Interviewer: How does a binder grip a patch where oily side chains sit among charged and polar ones? The target is the site-specific recombinase IntI4 from Gammaproteobacteria, and the binder is a nanobody, numbered sequentially along its chain.

Target sequence: MNKSPFLQHIIETMREKRYAKRTIEAYIYWIKFYINFHNKQHPAQLNDSDVETFLNFLVIKGKVAAQTQAGALNALSFLYKVIIEKPITLKLNFVRSQRQQKLPNAYLDIHCNKTIKLILNQCIMEKA

Starting nanobody: QVQLVESGGGLVQVGGSLRLSCVVSGSIFVLGSIGWYRQAPGKRREMVADISWYDNIKYAGSVKGRFTISRDNAKKTSYLQMNNVKPEDTGVYYCRLGFGGPYWGQGTQVTVSS

Folding the sequences together gives this model.
Amino acid sequence: MNKSPFLQHIIETMREKRYAKRTIEAYIYWIKFYINFHNKQHPAQLNDSDVETFLNFLVIKGKVAAQTQAGALNALSFLYKVIIEKPITLKLNFVRSQRQQKLPNAYLDIHCNKTIKLILNQCIMEKA
Amino acid sequence: QVQLVESGGGLVQVGGSLRLSCVVSGSIFVLGSIGWYRQAPGKRREMVADISWYDNIKYAGSVKGRFTISRDNAKKTSYLQMNNVKPEDTGVYYCRLGFGGPYWGQGTQVTVSS
């Protein structure tokens, strides 16, 4: 189903660790987004500032709710700690969302935010 | 600590098929790109096929449509399916892991006979 050997490995690792299906889907969404945002550069060759840039993008351009931004950070923390085995340092400096999520489910916020979907499609389709 | 072991080489008739395997010892297999290269005597080693760590597969023009590369992360193994082989496919085939390396195997001989 997923063509990426890297993403498939993450899925299998999360299944072995007994993560819920919804959590796996959410983490894969954010990790895939992050990779494509950085032009498919291998995450092991990125650093804390690249994570900060992505989180800032989500708020400044994506206008995501605070809970949504936190979800993205959780997925990236998992990626670097568990998969890459090079944890993010604790001194990240990024703009924190002040938006309050009015929907009861962070999944619904992602799908209702047309700005994020549009920006993601542009990053995937238009980056060289 | 990382070792790559190729197998499956041998003699194959023109137009025939052969499947090469590369088993990688080490957990870094799942992080890297895995590729197949070949070298004929007196020639430079050339790329035959490559599967990137993420989603890109590349083939040399001379093998496109005839060879198929694949990988099995659970078995830490890459396969090169060689179909409709030609005399110019003769050479030593090496697998390559492109993370932390490159790491190379010892090679497996493929000889195409008429």

Designer: It has to cover the nonpolar surface without leaving polar groups buried and unpaired. All structures and binding effects here are computed rather than measured. At the start, the binder's Trp53 in CDR2 lies against target Phe6, Ile35, Gln41, His42 and Pro43, with Tyr54 and Asp55 alongside. CDR1 reaches target Phe6, His9 and His42, and CDR3 meets His42 and Ala44.

Interviewer: Could swapping the binder's Ile51 to Phe, Ser52 to Ile and Trp53 to Leu weaken the interaction?

Designer: Yes, it likely weakens it greatly, and no reliable pose emerges. The first two positions only graze target Pro5, whereas Trp53 has broad contacts and a backbone hydrogen bond to target Phe6. Losing the ring or crowding CDR2 might be responsible.

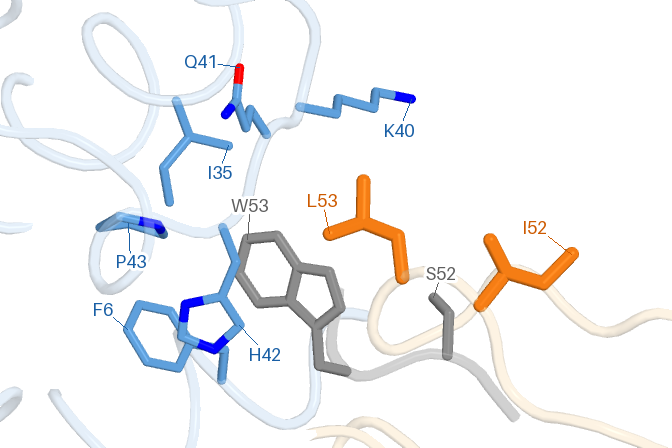
Trp53 to Leu and Ser52 to Ile, overlaid on the earlier pose near target Phe6, Ile35 and His42, with old side chains gray, new ones orange and target residues blue. Throughout, dashed lines are the polar contacts of just the one model drawn; some don't hold up in repeat predictions, and the text doesn't count them.

Interviewer: Is it true that Val30 to Ala, Leu31 to Ile and Asp55 to Thr would leave binding unaffected?

Designer: No, predicted binding drops sharply, with no dependable placement. Val30 rests on target His9, Leu31 on target Phe6, and Asp55 forms a salt bridge with target Lys40. The candidate alters size, branching and charge at once, so the blame can't be assigned.

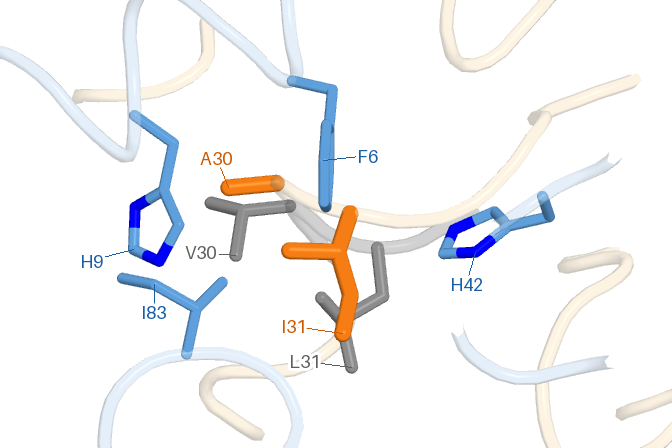
Leu31 to Ile and Val30 to Ala, beside target Phe6, His9 and His42.

Interviewer: How would binding shift with Ser33 to Asp, Trp53 to Phe and Tyr54 to Leu?

Designer: It would probably strengthen, and this candidate becomes the working design. Phe53 keeps the tryptophan's packing partners and adds target Lys40. Leu54 trades the tyrosine's hydrogen bonds to target Ser4 and Asn36 for packing against Met1 and Lys40, while Asp33 brushes target His42. The binder's Leu31 and Phe99 pick up target His9 and Ile84, respectively, though the Asp55 salt bridge and several other contacts go. Better nonpolar fit may outweigh those losses, but no single swap can take the credit.

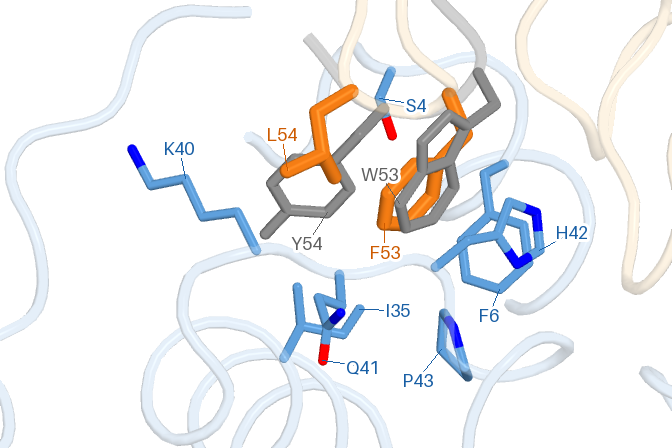
Trp53 to Phe and Tyr54 to Leu, among target Ser4, Phe6, Ile35, Lys40 and His42.

Interviewer: Does combining Gly32 to Thr, Phe53 to Val and Gly100 to Leu help or hurt?

Designer: It is predicted to hurt badly, leaving the pose unresolved. Valine probably covers much less of the target than Phe53 does. But both glycines, lying just off target His42 and Ala44, also gain bulk, so the cause is uncertain.

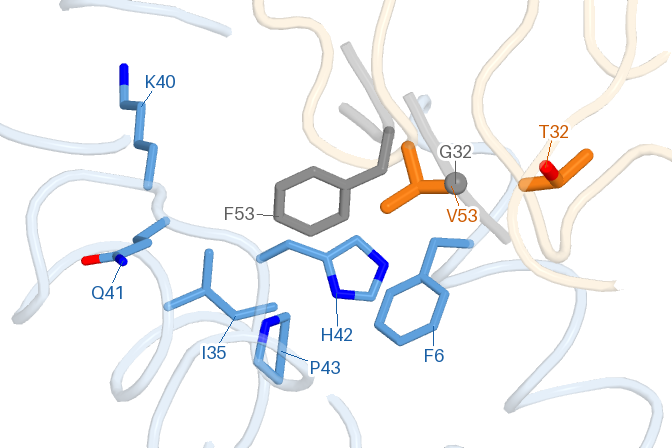
Phe53 to Val and Gly32 to Thr, near target Phe6, Ile35, His42 and Pro43.

Interviewer: Would Leu31 to Trp give the target a stronger partner than the working design?

Designer: No, a far weaker one in the prediction, with no settled pose. Leu31 in CDR1 fits against target Phe6 and His9 while its backbone hydrogen-bonds to target His42. A rigid double ring is probably too bulky for that arrangement.

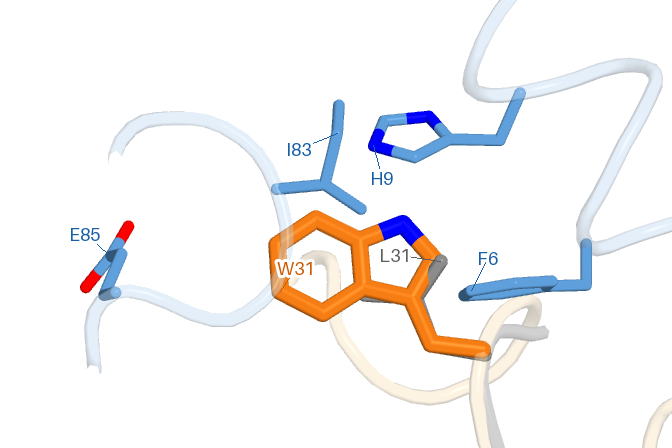
Leu31 to Trp, with target Phe6, His9, Ile83 and Glu85.

Interviewer: Could Phe53 to Ser, Leu54 to Ile and Gly100 to Lys weaken the interaction?

Designer: Yes, severely, by the prediction, which finds no convincing complex. Replacing the ring that covers target Phe6 and Ile35 with a small polar group is a plausible cause, although this candidate can't separate the swaps.

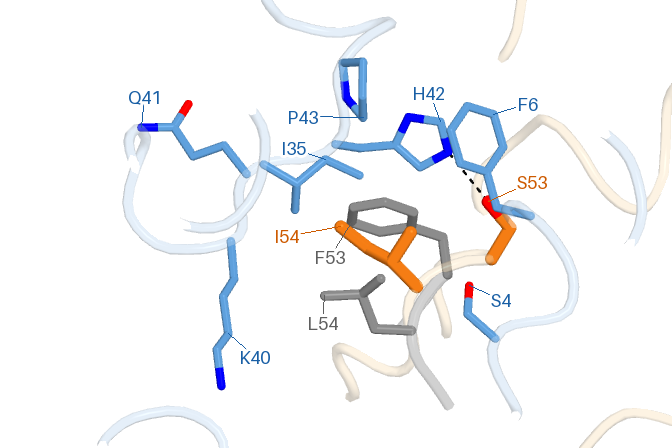
Phe53 to Ser and Leu54 to Ile, near target Phe6, Ile35 and Lys40.

Interviewer: Would Phe99 to Leu leave binding unaffected?

Designer: No, computed binding drops. Phe99 in CDR3 lies against target His42, Ala44 and Ile84. Leucine only skims the first two and misses Ile84, and the binder's Phe53 loses target Lys40. Despite new contacts from Val30 and Asp55, the ring's reach seems to matter.

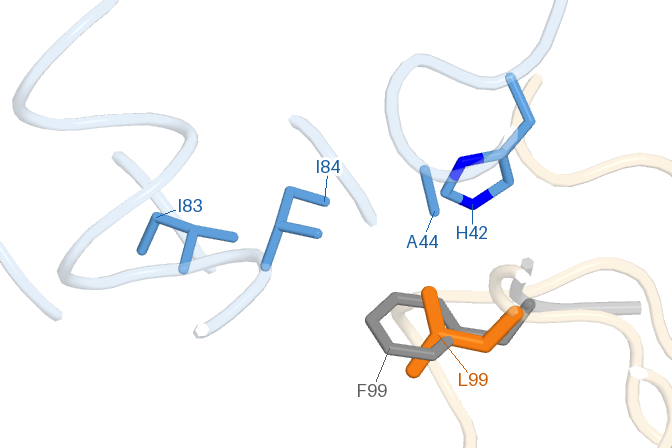
Phe99 to Leu, facing target His42, Ala44 and Ile84.

Interviewer: How would binding shift with Val30 to Ser, Leu54 to Tyr and Lys58 to Asp?

Designer: It would likely weaken a great deal, and no trustworthy pose remains. Val30 now sits on target Pro5, Leu54 meets target Met1 and Lys40, and Lys58 has no steady partner. Tyrosine occupied position 54 in the starting complex, so the other swaps or its changed surroundings may be involved.

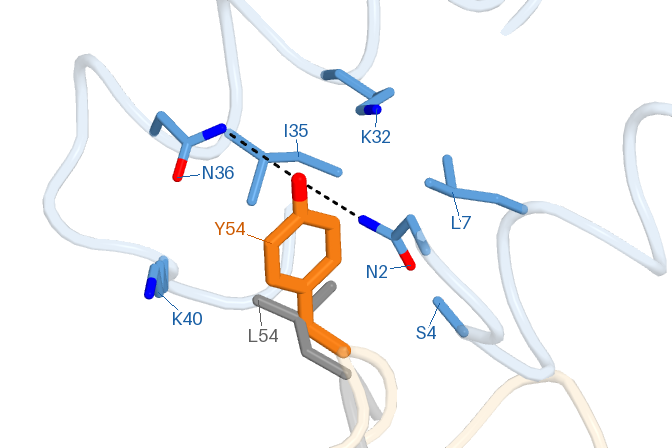
Leu54 to Tyr, near target Ser4, Leu7, Ile35, Asn36 and Lys40.

Interviewer: Does Val30 to Leu help or hurt?

Designer: Neither, as modelled. Both side chains rest on target Pro5, so the extra carbon apparently finds nothing more to cover. The working design keeps valine.

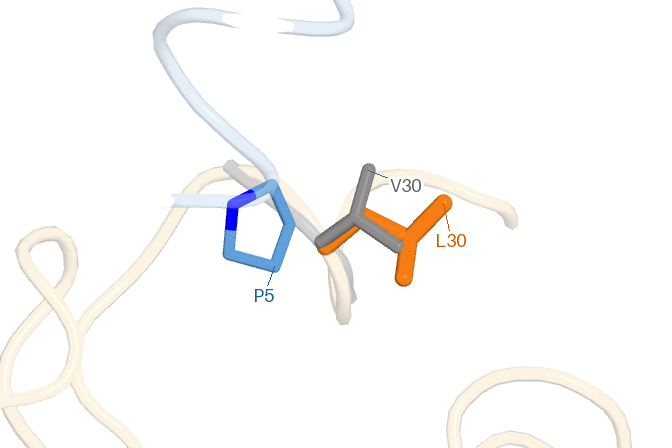
Val30 to Leu, next to target Pro5.

Interviewer: Does Gly32 to Thr alone make a stronger partner?

Designer: No, a weaker one is predicted. Glycine's light contact with target His42 disappears, and the binder's Phe53 loses target Lys40, although Val30 gains target His9. A branched side chain may nudge CDR1 out of its preferred shape.

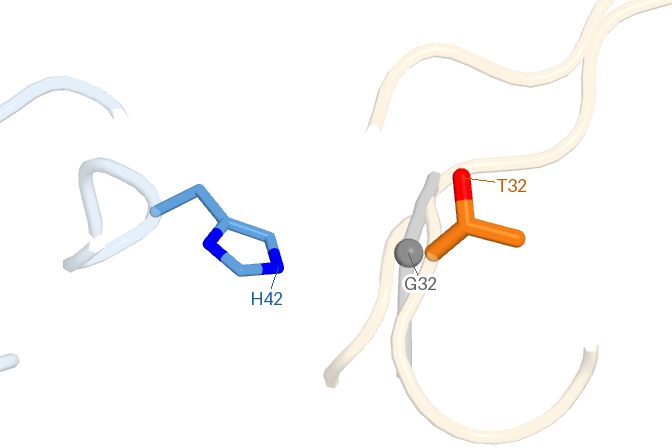
Gly32 to Thr, beside target His42.

Interviewer: Could Asp55 to Phe, Asn56 to Leu and Phe99 to Ser weaken the interaction?

Designer: Yes, a large loss is expected, with no credible docking. Asp55 hardly reaches target Pro5, and Asn56 has no lasting contact. Since leucine already falls short at 99, serine is a reasonable suspect, though the new oily groups on CDR2 could contribute.

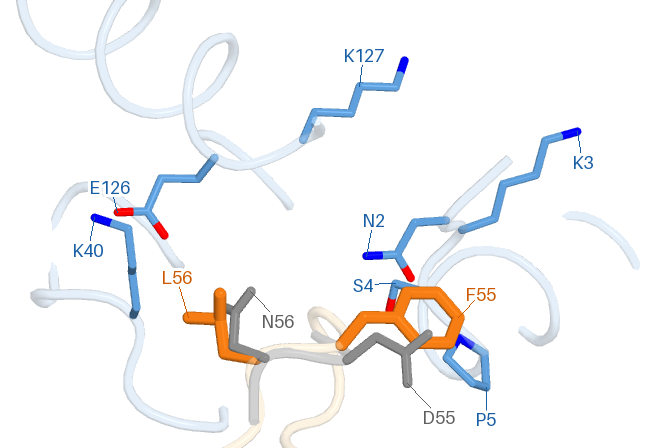
Asp55 to Phe and Asn56 to Leu, near target Ser4, Pro5 and Lys40.

Interviewer: Are Leu54 to Gln and Asp55 to Glu neutral for binding?

Designer: No, predicted binding falls steeply and the pose becomes uncertain. Glutamine puts an amide where leucine meets target Met1 and Lys40, and glutamate extends a charge near target Pro5. Either could disturb the fit.

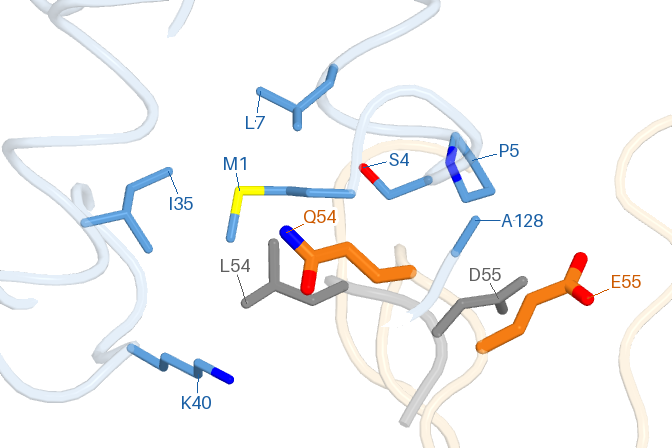
Leu54 to Gln and Asp55 to Glu, overlaid on the earlier pose near target Met1, Pro5 and Lys40.

Interviewer: How would binding shift with just Leu54 to Ile?

Designer: It would likely weaken. Isoleucine still meets target Met1 and Lys40, and the binder's framework Asn73 gains target Pro5, but neighbouring Phe53 loses target Lys40. Branching closer to the backbone may shift the loop, though the contacts explain this only partly.

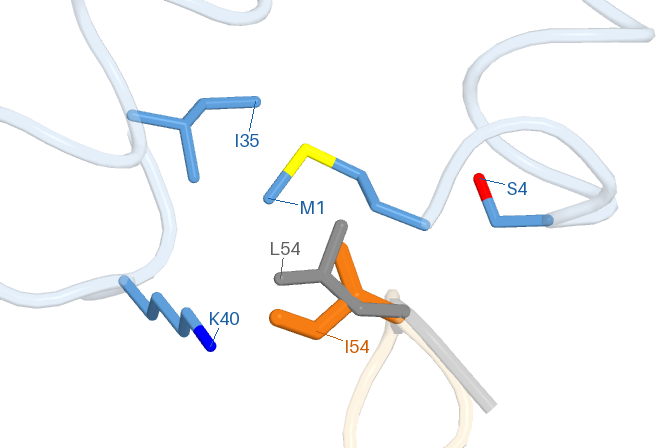
Leu54 to Ile, with target Met1, Ser4, Ile35 and Lys40.

Interviewer: Does pairing Leu31 to Lys with Phe53 to Ile help or hurt?

Designer: Neither, according to the prediction. Lys31 gives up target Phe6 but gains a salt bridge to Glu85 and a hydrogen bond to the Ile83 backbone. Ile53 keeps target Phe6, His42 and Pro43 and adds a backbone hydrogen bond to Ser4, but loses Ile35, Lys40 and Gln41. The binder's Leu54 moves onto target Leu7 and Ile35. Gains and losses may cancel, and neither swap is kept.

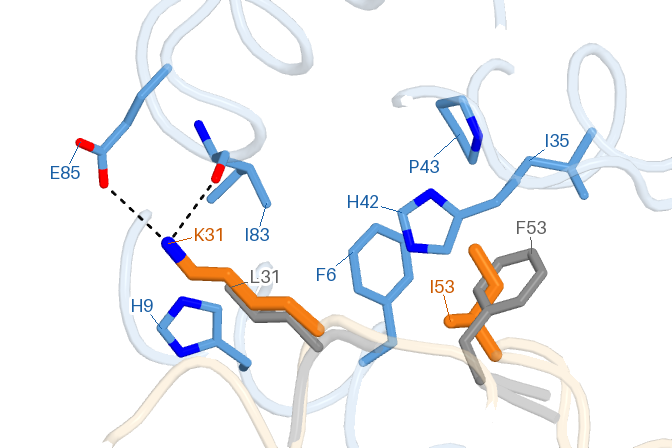
Phe53 to Ile and Leu31 to Lys, among target Phe6, His42, Ile83 and Glu85.

Interviewer: Would Asp33 to Arg give the target a stronger partner?

Designer: No, a much weaker one is expected, without a well-defined pose. Asp33 only brushes target His42, so lost contact explains little. Arginine's length or positive charge may be unwelcome beside that histidine.

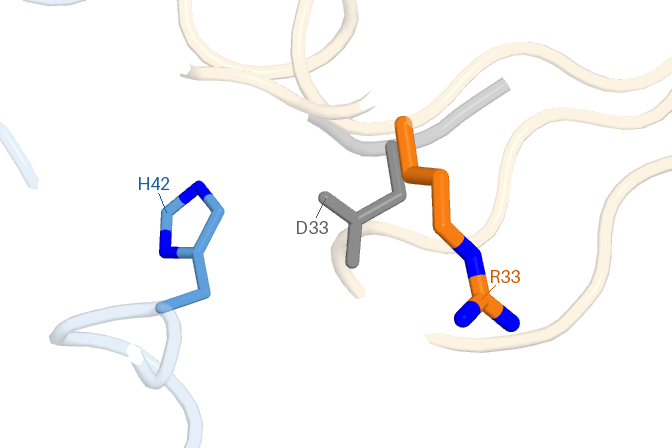
Asp33 to Arg, beside target His42.

Interviewer: Could Gly32 to Ala with Asn56 to Asp weaken the interaction?

Designer: Unlikely; the prediction is that it strengthens, and both swaps enter the working design. Ala32 stays lightly against target His42, and Asp56 now just reaches target Lys40. The binder's Val30, Leu31 and Asp55 gain packing on target His9, Ile83 and Pro5, respectively. Alanine may steady CDR1 without threonine's bulk, and aspartate may attract the lysine, but their shares are unknown.

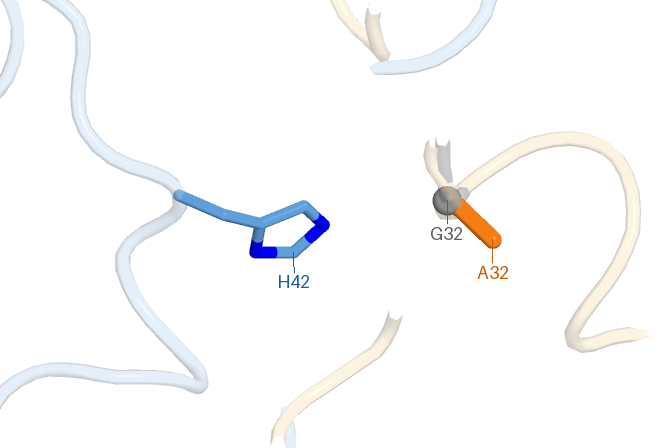
Gly32 to Ala, beside target His42.

Interviewer: Is it true that Gly100 to Lys alone would leave binding unaffected?

Designer: No, predicted binding rises, and the working design takes it up. Glycine only skirts target Ala44 and Gln45. Lysine hydrogen-bonds to the backbone of target Ile84 and Glu85 and lies along Ile84 and Lys86, although the binder's Leu31 loses target Ile83. Its long chain plausibly carries the amine to exposed carbonyls. The earlier loss with this swap therefore probably arose from its companions.

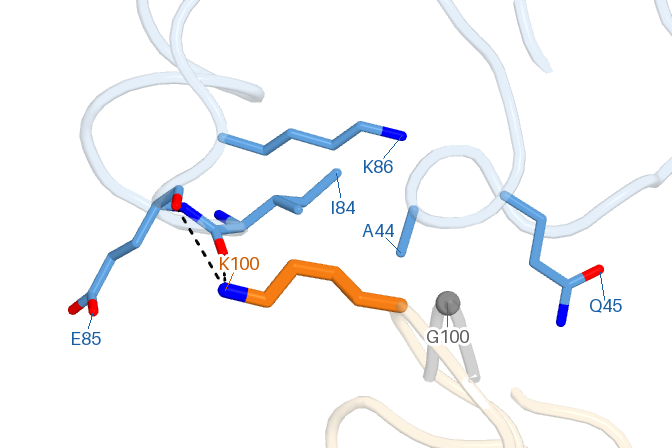
Gly100 to Lys, with target Ala44, Gln45, Ile84, Glu85 and Lys86.

Interviewer: How would binding shift with Ile34 to Leu?

Designer: It would probably not shift. Neither side chain holds a steady contact with the target, and the binder's Lys100 loses target Lys86 at no evident cost. Isoleucine stays.

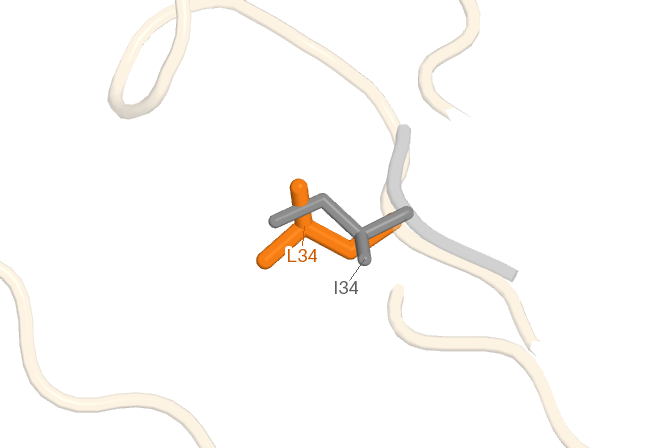
Ile34 to Leu, with no target residue close enough to show.

Interviewer: Which design comes out best overall?

Designer: The one carrying Gly32 to Ala, Ser33 to Asp, Trp53 to Phe, Tyr54 to Leu, Asn56 to Asp and Gly100 to Lys. It is predicted to bind far better than the start, with a confidently modelled interface.

Final nanobody: QVQLVESGGGLVQVGGSLRLSCVVSGSIFVLADIGWYRQAPGKRREMVADISFLDDIKYAGSVKGRFTISRDNAKKTSYLQMNNVKPEDTGVYYCRLGFKGPYWGQGTQVTVSS

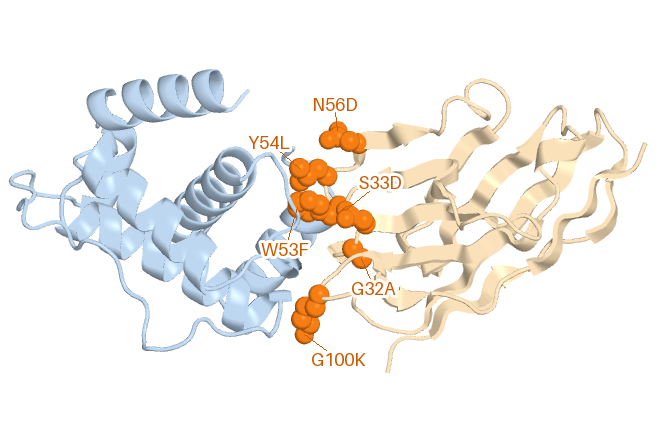
The final complex, with the target pale blue, the binder pale orange and side chains that differ from the start as orange spheres.

Interviewer: What does this target want from a binder?

Designer: The predictions favor a nonpolar centre with polar contacts at its edge. The binder's Phe53 covers target Phe6, Ile35 and the stretch from Lys40 to Pro43, with Leu54 beside it on Met1 and Lys40. Leu31 meets target Phe6, His9 and His42, and a ring at 99 spans His42, Ala44 and Ile84. Lysine at 100 reaches the backbone of target Ile84 and Glu85.

Around these, the predictions favor a small residue at 32 and accept valine or leucine at 30. Aspartates at 33 and 56 belong to improved candidates, though neither is introduced alone. They argue against tryptophan at 31, threonine at 32, arginine at 33, isoleucine at 54 and leucine at 99. Shrinking position 53 below phenylalanine also looks risky, since it holds level only as isoleucine paired with Lys31.